# Nanobody swaps against the 4'-phosphopantetheinyl transferase Npt

The target was the bacterial 4'-phosphopantetheinyl transferase Npt.

Target sequence: MSPTAASNGGMASAPEESTSGPSGNSALARALAALLPSGAVVVSATEDVAGALRPGEGDSLARAVPSRVAEFTTGRSCAHHALELMGVPTATIGRGGRGEPLWPGGVVGSITHCEGLRAAAVARAGDVASLGIDAEPHLPLPEGVVDLTLTPPERRRLAELHRTVPDVAWGRVVFSLKEAVYKLWYPLRHEWLGFEEVDTVVNPDGTFAVALPRPLGVGDQRVMTVHGRWAVTGGFVLTAAALDCAKQPRL

Starting nanobody, numbered sequentially rather than by an antibody scheme: EVQLVESGGGVVQPGGSLRLSCAASGFTISDYDMYWYRQAAGIERELIASIYRTGKTNYVDSVKGRFTISRDNSENTMYLQMNSLRAEDTGLYYCASFDIDYDGTSTRYSLYWGQGTLVTVSS

Predicted complex (target, then binder):
């Protein structure tokens, strides 16, 4: 390497450490981890990798186009790396009846991908009852999709947010957090949760709350509101929601 | 392959009624949220009625009480019953389907449109 020899003491002899492949130390992985309870492990990638799937993980890909194969493989690679960082032995992450990931015993997690980003978050089931993450490009929703995503009260609230904070794509933020909440919801309820069935409040401070149409059970507690966090960074909307485990039951 | 085909448009006098149909193929309509849009000349499409997979319906104020969205799952067809039609209801009517693809952990959405059926309300 000619730094400019000055351009880095690091020259060509050391391979450039890529932050594009699966990493728990990338800026995007740290940003997403900051939206989750402490103890959650996040791995992200900004480019697809030619990783190996575990036995059985590729069964759904037989007719998938190459781009779908690549994003699925990279998302699973992020998930396996996150499990490794958490100290969980290598295991196949199965697929449930709606395609949801089936985590190893004692683990909860969520996987997301969009153009330019794949990520996985995992946590111990003893600490977190369920979690969901989502990543989207920080762009307005396509014309017409806003009406499909938002209820009339939500649309009114977002219009006010847009007036006061116009540089956030608020429709995209709500779309993303509803996706994150669904990923948290489905492993606990095993049923559909429609965009119209929830009521969402999003705050400029990076928080949100979603009122549920039916409770989630966490230990003895019946949860009717899911709380989460959102951020815009690196050209992405990031959203996350988690349900902490209930306190030990009193006897 | 997903297809949506609208029919039932035509010319009707003010105060009249029409029933639009949206025949779906390539998917089961009860598994998806379904919508009616309309487009008057020189205006962008506007959502006017929704029927969600849960069975819940919504309408914009300008059609509430006059239009009824419904579906027949055995025929895989959505309907829009339009009563008390007005001149301002003239336009091209589209059905649409929107879904979130939960392919494993992937979040994708699909928005499908029909070709439209013309409704003309003229005296």
């Amino acid at each position: 390497m000619s730094p400019t020899a000055a351009s880095n003491g690091g020259m060509a002899s050391a391979p450039e450490e890529s932050t594009s492949g699966p990493s728990g130390n990338s800026a995007l992985a740290r940003a997403l981890a900051a939206l989750l309870p402490s103890g959650a492990v996040v791995v992200s990638a900004t480019e697809d990798v030619a990783g190996a799937l575990r036995p059985g993980e590729g069964d759904s890909l037989a007719r998938a186009v190459p781009s779908r194969v690549a994003e699925f493989t990279t998302g699973r690679s992020c998930a396996h790396h996150a499990l490794e960082l958490m100290g969980v032995p290598t295991a196949t992450i199965g697929r449930g009846g709606r395609g949801e990931p089936l985590w190893p015993g004692g683990v909860v997690g969520s996987i997301t991908h969009c153009e330019g980003l794949r990520a996985a978050a995992v946590a111990r089931a003893g600490d977190v009852a369920s979690l969901g993450i989502d990543a989207e490009p920080h762009l307005p929703l396509p014309e017409g999709v806003v009406d499909l995503t938002l209820t009339p009260p939500e649309r009114r609230r977002l219009a006010e947010l847009h007036r006061t904070v116009p540089d956030v794509a608020w429709g995209r933020v709500v779309f993303s957090l509803k996706e994150a909440v669904y990923k948290l919801w489905y492993p606990l309820r095993h049923e559909w949760l429609g965009f119209e069935e929830v009521d969402t409040v999003v705050n400029p401070d990076g928080t949100f709350a979603v009122a549920l149409p039916r409770p989630l059970g966490v230990g003895d507690q019946r949860v009717m509101t899911v709380h989460g966090r959102w951020a815009v960074t690196g050209g992405f909307v990031l959203t996350a929601a988690a349900l902490d485990c209930a306190k030990q039951p009193r006897l | 392959e997903v297809q949506l085909v609208e029919s039932g448009g035509g010319v009707v006098q003010p105060g009249g009624s029409l029933r639009l149909s949206c025949a779906a193929s390539g998917f089961t309509i009860s598994d998806y949220d379904m919508y009616w849009y309309r487009q008057a000349a020189g205006i962008e499409r506007e959502l006017i009625a929704s029927i969600y997979r849960t069975g819940k319906t919504n309408y914009v104020d300008s059609v509430k009480g006059r239009f009824t969205i419904s579906r027949d799952n055995s025929e895989n067809t959505m309907y829009l019953q339009m009563n008390s039609l007005r001149a301002e209801d003239t336009g091209l009517y589209y059905c649409a389907s929107f879904d979130i693809d939960y392919d494993g952990t992937s979040t994708r959405y699909s928005l499908y449109w029909g070709q439209g059926t013309l409704v003309t309300v003229s005296s």

All structures and outcomes described here were computed, and none was measured.

## S106G/T107S

The CDR3 pair S106G/T107S was computed to be favorable and became the baseline. Ser106 had rested against the target's His113 and hydrogen-bonded to it, whereas Gly106 bonded to it through the backbone. Thr107 had touched target Glu179, while Ser107 hydrogen-bonded to Glu136 and lay against Phe175. Elsewhere, binder Asp99 gained a salt bridge with target Arg98. Smaller residues may have let the loop settle more easily, although this comparison did not separate the swaps.

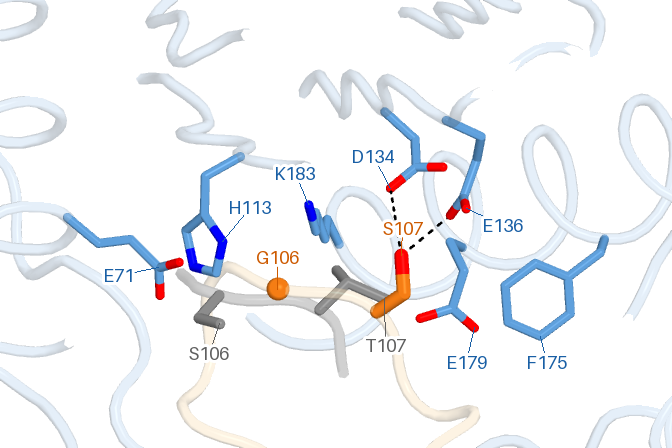
S106G/T107S near target His113, Glu136, Phe175 and Glu179, with old side chains in gray, new ones in orange and target residues in blue. Here and below, any dashes link polar atoms that lie close in one sampled model; only those that persist from model to model count as bonds in the text.

## D33F/R108A

D33F/R108A ranked far lower than the baseline, and the candidate could not be placed reliably on the target. Asp33 in CDR1 had only grazed target Trp192. Arg108 in CDR3, however, had formed a salt bridge with target Glu179, hydrogen-bonded to the Leu193 backbone and lain against Tyr182, Trp192 and Phe195. Alanine lacks the charge and reach for this acidic, aromatic patch, though the bulky Phe33 may also have contributed.

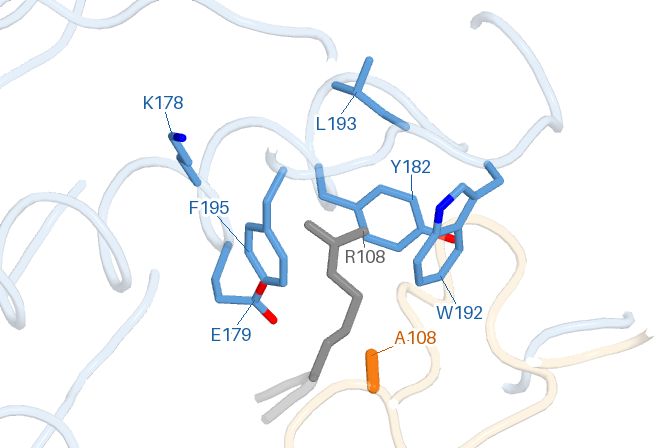
R108A laid onto the earlier design's pose, near target Glu179, Tyr182, Trp192 and Phe195.

## Y35S/F98E

The calculation strongly disfavored Y35S/F98E and yielded no dependable binding mode. In the baseline, Tyr35 of CDR1 and Phe98 of CDR3 both covered target Leu148, and Phe98 also met Phe195. Shrinking one ring to serine and replacing the other with a carboxylate probably left this hydrophobic, helical surface poorly matched.

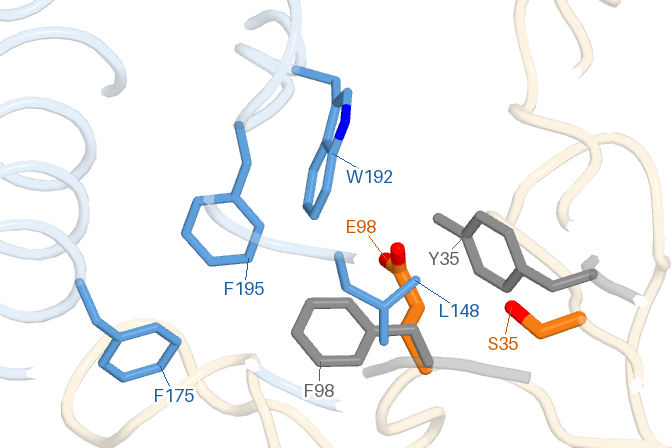
Y35S/F98E with target Leu148, Phe175, Trp192 and Phe195.

## D103E/R108Q

Predicted affinity was lower for D103E/R108Q, both in CDR3, and the binder shifted. Asp103 had formed a salt bridge with target Arg68. The longer Glu103 instead paired with Arg76 and Arg95 and touched Phe72, Pro101 and Ile111. Gln108 held no stable contact, giving up the arginine's network around target Glu179. The new salt bridges apparently did not offset that loss and the accompanying rearrangement.

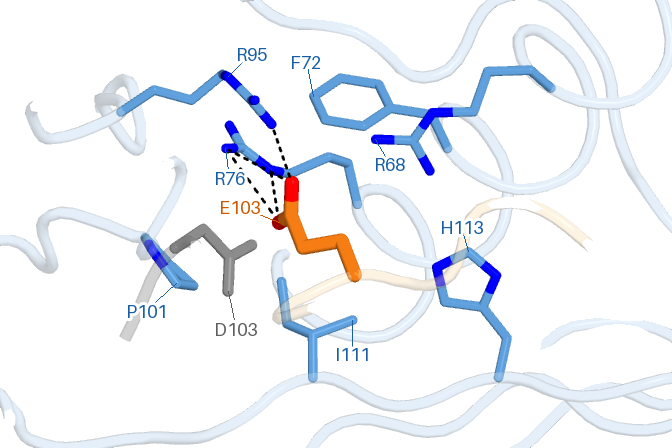
D103E with the old binder laid onto the new pose, near target Arg68, Phe72, Arg76 and Arg95.

## R53L/F98Y

R53L/F98Y was predicted to be severely damaging, leaving the binder's position uncertain. Arg53 in CDR2 had leaned on target Trp192, close to the like charge of target Arg98. Leucine removed that charge, while tyrosine added a hydroxyl to the CDR3 ring that had met target Leu148 and Phe195. Burying a polar group there could be costly, but either swap might have been responsible.

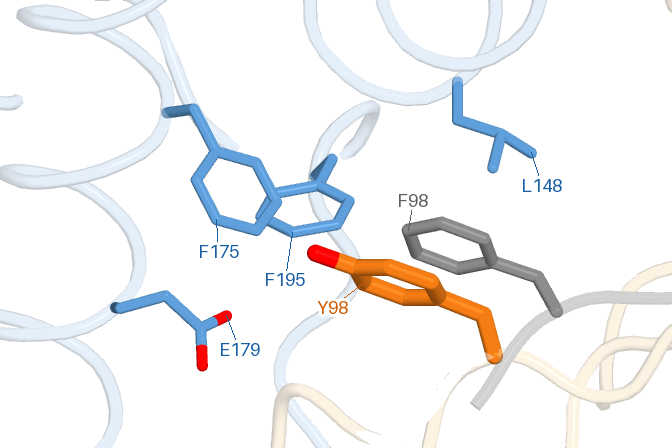
F98Y beside target Leu148, Phe175, Glu179 and Phe195.

## Y102Q/G106N

The CDR3 candidate Y102Q/G106N ranked much lower and produced no trustworthy complex. Tyr102 had rested on target Tyr182, and the Gly106 backbone had bonded to His113. Glutamine removed an aromatic partner, and asparagine introduced a side chain where room may have been limited. Either change could have unsettled the loop.

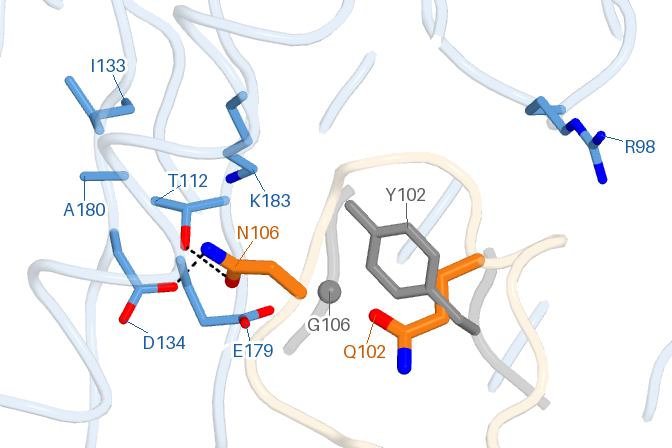
Y102Q/G106N near target Arg98, Thr112, Asp134, Glu179 and Lys183.

## T105S

T105S in CDR3 was predicted to be tolerated, ranking about level with the baseline, and was not retained. Serine preserved the hydrogen bond to target His113, the backbone bond to Lys183 and the contact with Ile111, losing only the contact with Pro101. The threonine methyl group therefore seemed to add little.

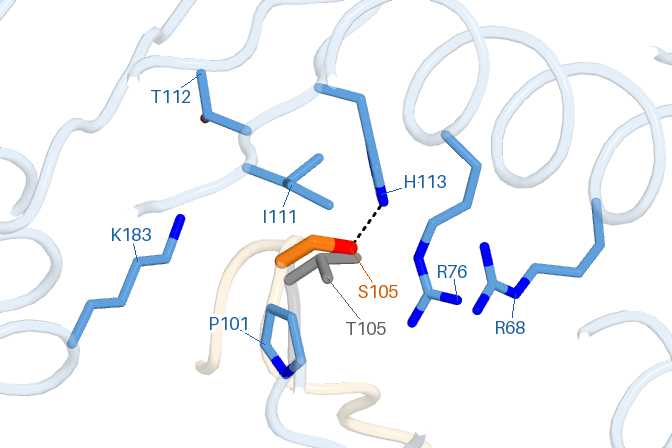
T105S among target Pro101, Ile111, His113 and Lys183.

## D99L/G106S

D99L/G106S was computed to be highly unfavorable, and no reliable pose emerged. Within CDR3, Asp99 had formed a salt bridge with target Arg98 and touched Trp192. Leucine could not supply that charge pairing, and serine may have restricted the loop where Gly106 had bonded to target His113.

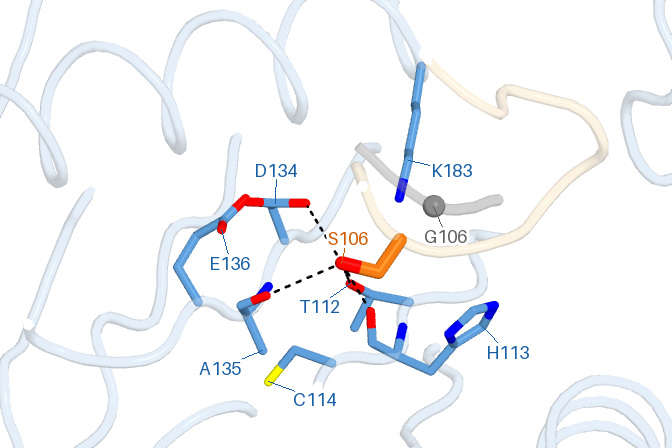
G106S near target Thr112, His113, Asp134 and Glu136.

## K56R

The CDR2 swap K56R left predicted affinity essentially unchanged, so the baseline stayed as it was. Neither lysine nor arginine made a persistent target contact in this background, consistent with a neutral exchange of one long, positive side chain for another.

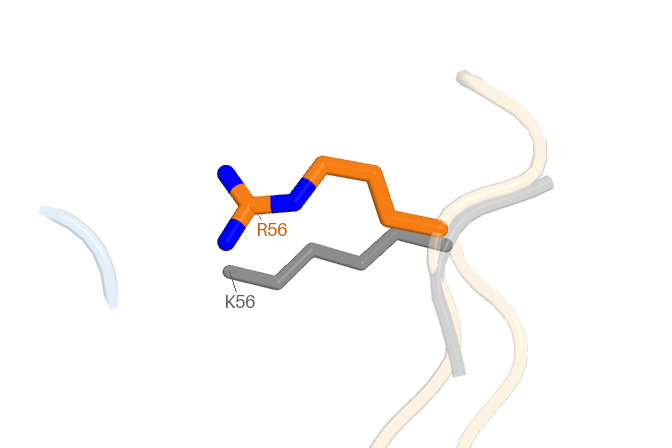
K56R, with no target residue close enough to be drawn.

## Y35L/G104K

Y35L/G104K ranked about the same as the baseline and was not carried forward. Leu35 in CDR1 still covered target Leu148, suggesting that an aliphatic side chain could serve there. In CDR3, Gly104 had only brushed the target, whereas Lys104 lay against its Glu100 and Tyr182. The pose shifted: framework Tyr37 traded its hydrogen bond to target Gly144 for one to Asp147, and binder Asp99 lost its salt bridge. Gains and losses may have cancelled.

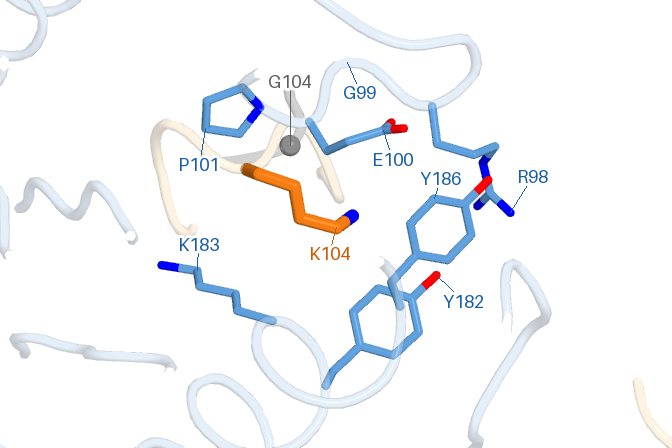
G104K near target Arg98, Glu100, Pro101 and Tyr182.

## G106P/L111I

Predicted affinity was far lower for the CDR3 pair G106P/L111I, whose placement was unresolved. Proline restricts the backbone and lacks an amide hydrogen, so it may have disrupted the bond between Gly106 and target His113. Binder Leu111 had contacted target Leu148, and isoleucine's branching nearer the backbone could also have disturbed that fit.

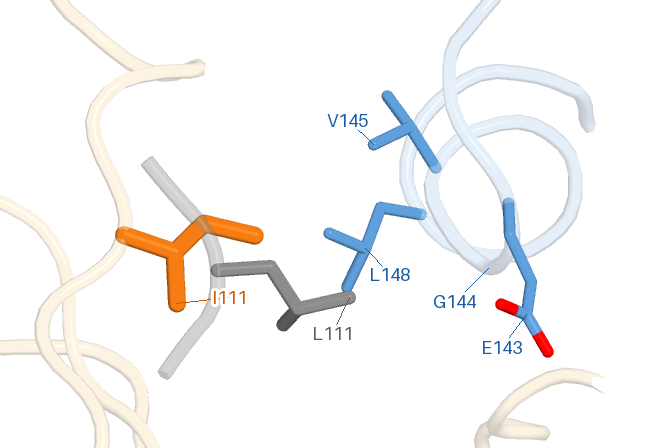
L111I beside target Glu143, Gly144, Val145 and Leu148.

## Y35W/R53A

Y35W/R53A was disfavored by the calculation. Trp35 in CDR1 still touched target Leu148, and Ala53 in CDR2 still touched Trp192 without placing a positive charge near Arg98. The binder moved, however. Its Asp33 gained a hydrogen bond to target Trp192, while its Asp99 lost both Arg98 and Trp192, and its Tyr37 no longer rested on Gly144. The altered side-chain sizes may have imposed a poorer overall fit.

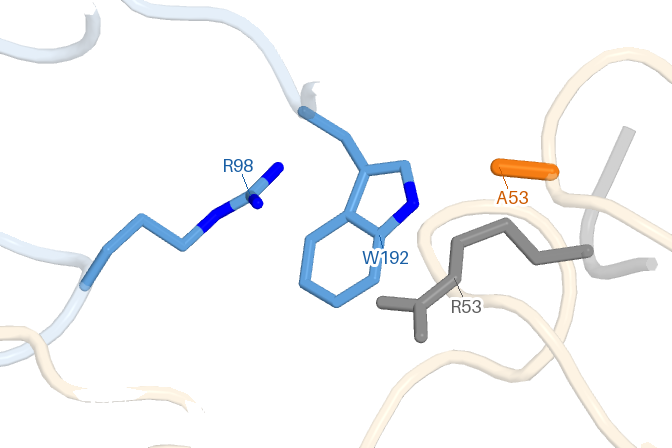
R53A with target Arg98 and Trp192.

## T105S/R108Y

T105S/R108Y was predicted to be damaging, and the pose changed. Tyr108 touched target Ala5 instead of the patch around Glu179. Ser105 made only glancing contacts, without the former bonds to target His113 and Lys183. Because T105S alone had been tolerated, replacing Arg108 was the likelier cause, perhaps through a rearrangement of CDR3.

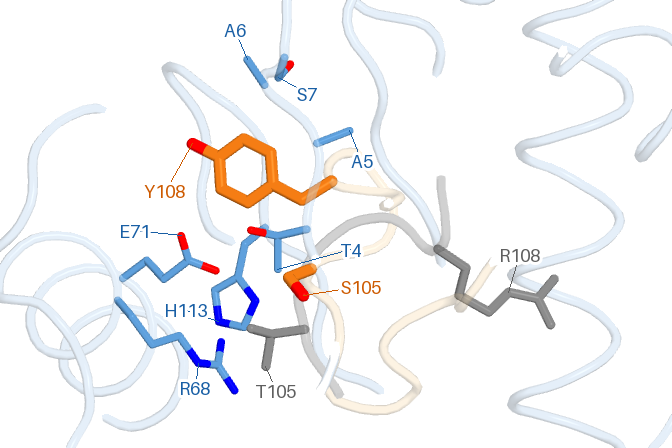
T105S/R108Y with the old binder laid onto the new pose, near target Ala5, Arg68, Glu71 and His113.

## G106S

On its own, G106S ranked lower than the baseline. Restoring the starting serine in CDR3 gave contact with target His113 and a hydrogen bond to its backbone. Binder Ser107 gained a bond to target Glu179, and binder Arg108 a salt bridge with Glu71, but Tyr37 lost its hold on target Gly144 and Asp99 its pairing with Arg98. This isolated a predicted preference for glycine beside Ser107, possibly because its flexibility helped distant contacts form together.

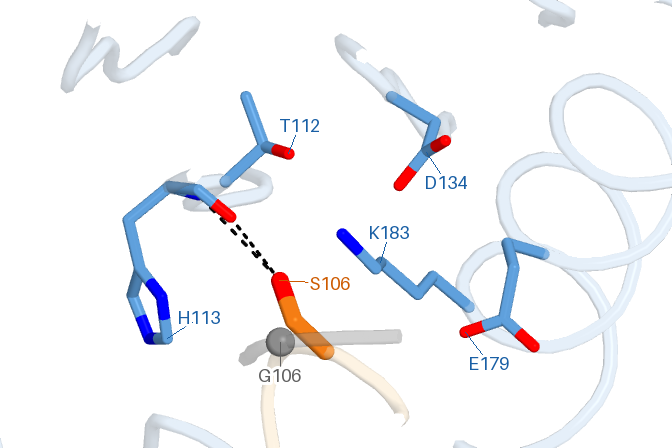
G106S among target Thr112, His113, Asp134, Glu179 and Lys183.

## L111M

L111M was predicted to be advantageous and joined the baseline. Both side chains, late in CDR3, lay against target Leu148, so the contacts did not explain the gain. Unbranched, flexible methionine may simply have conformed better to this hydrophobic surface.

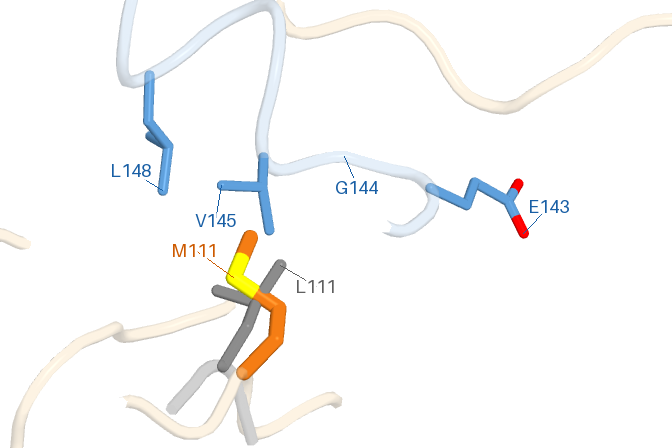
L111M beside target Glu143, Gly144, Val145 and Leu148.

## K56R/D99Q

K56R/D99Q ranked higher than the baseline containing Met111, and both swaps were kept. In CDR2, Arg56 formed a salt bridge with target Glu196, where lysine had made no lasting contact. In CDR3, Asp99 had by now only skimmed target Arg98 and Trp192, and Gln99 had no steady partner. Binder Arg53 also ceased to sit near the like charge of Arg98. The new salt bridge was a plausible contributor, but K56R alone had been neutral earlier, so neither swap could be credited separately.

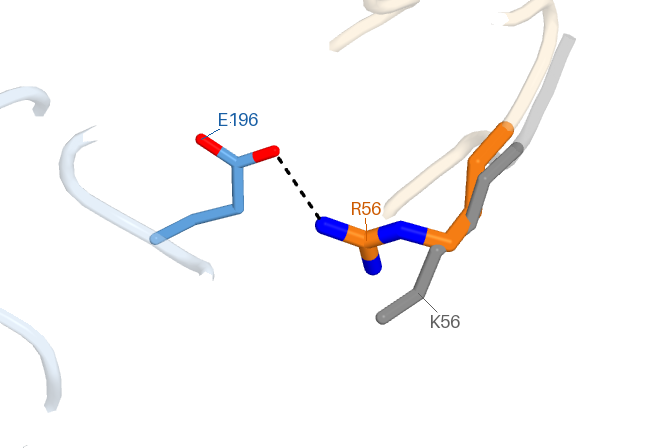
K56R with target Glu196.

## K56R/D99Q/S106G/T107S/L111M

The best design overall combined these swaps. It ranked far higher than the starting nanobody, and its interface was predicted with confidence.

Final sequence: EVQLVESGGGVVQPGGSLRLSCAASGFTISDYDMYWYRQAAGIERELIASIYRTGRTNYVDSVKGRFTISRDNSENTMYLQMNSLRAEDTGLYYCASFQIDYDGTGSRYSMYWGQGTLVTVSS

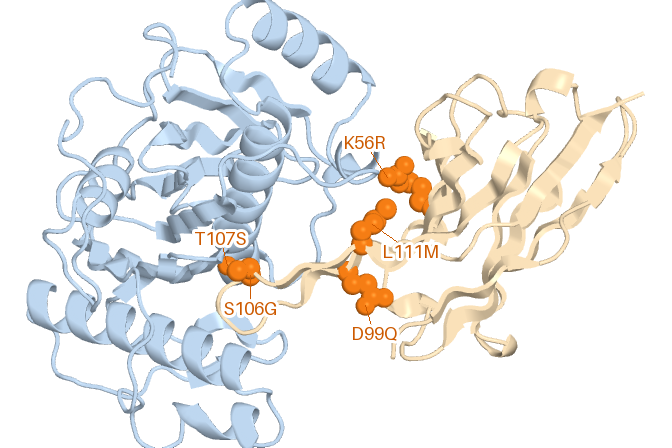
The whole final complex, with the target in pale blue, the binder in pale orange and side chains differing from the start as orange spheres.

The predictions favored hydrophobic cover for target Val145, Leu148, Phe175 and Phe195, supplied by binder Tyr35, Phe98, Ile100, Tyr109 and Met111. Methionine was preferred to leucine at position 111, and leucine was tolerated at position 35 alongside G104K. Around this patch, framework Tyr37 bonded to the target's Gly144 backbone, and binder Arg45 and Arg56 complemented the acidic Glu143 and Glu196.

Near target His113, the calculations favored a compact CDR3 segment with glycine at position 106, and accepted either threonine or serine at 105. On either side, binder Tyr102 met target Glu179, Tyr182 and Trp192, Asp103 paired with target Arg68, and Arg108 paired with target Glu71. Arg108 had engaged Glu179 in an earlier baseline, so its exact partner was uncertain, but every candidate replacing it ranked lower.

The predictions thus argued against adding a side chain at position 106. With less certainty, since these changes were only tried in pairs, they also disfavored removing Arg108, replacing the Tyr102 ring, introducing polar groups at position 98, and placing serine or tryptophan at position 35.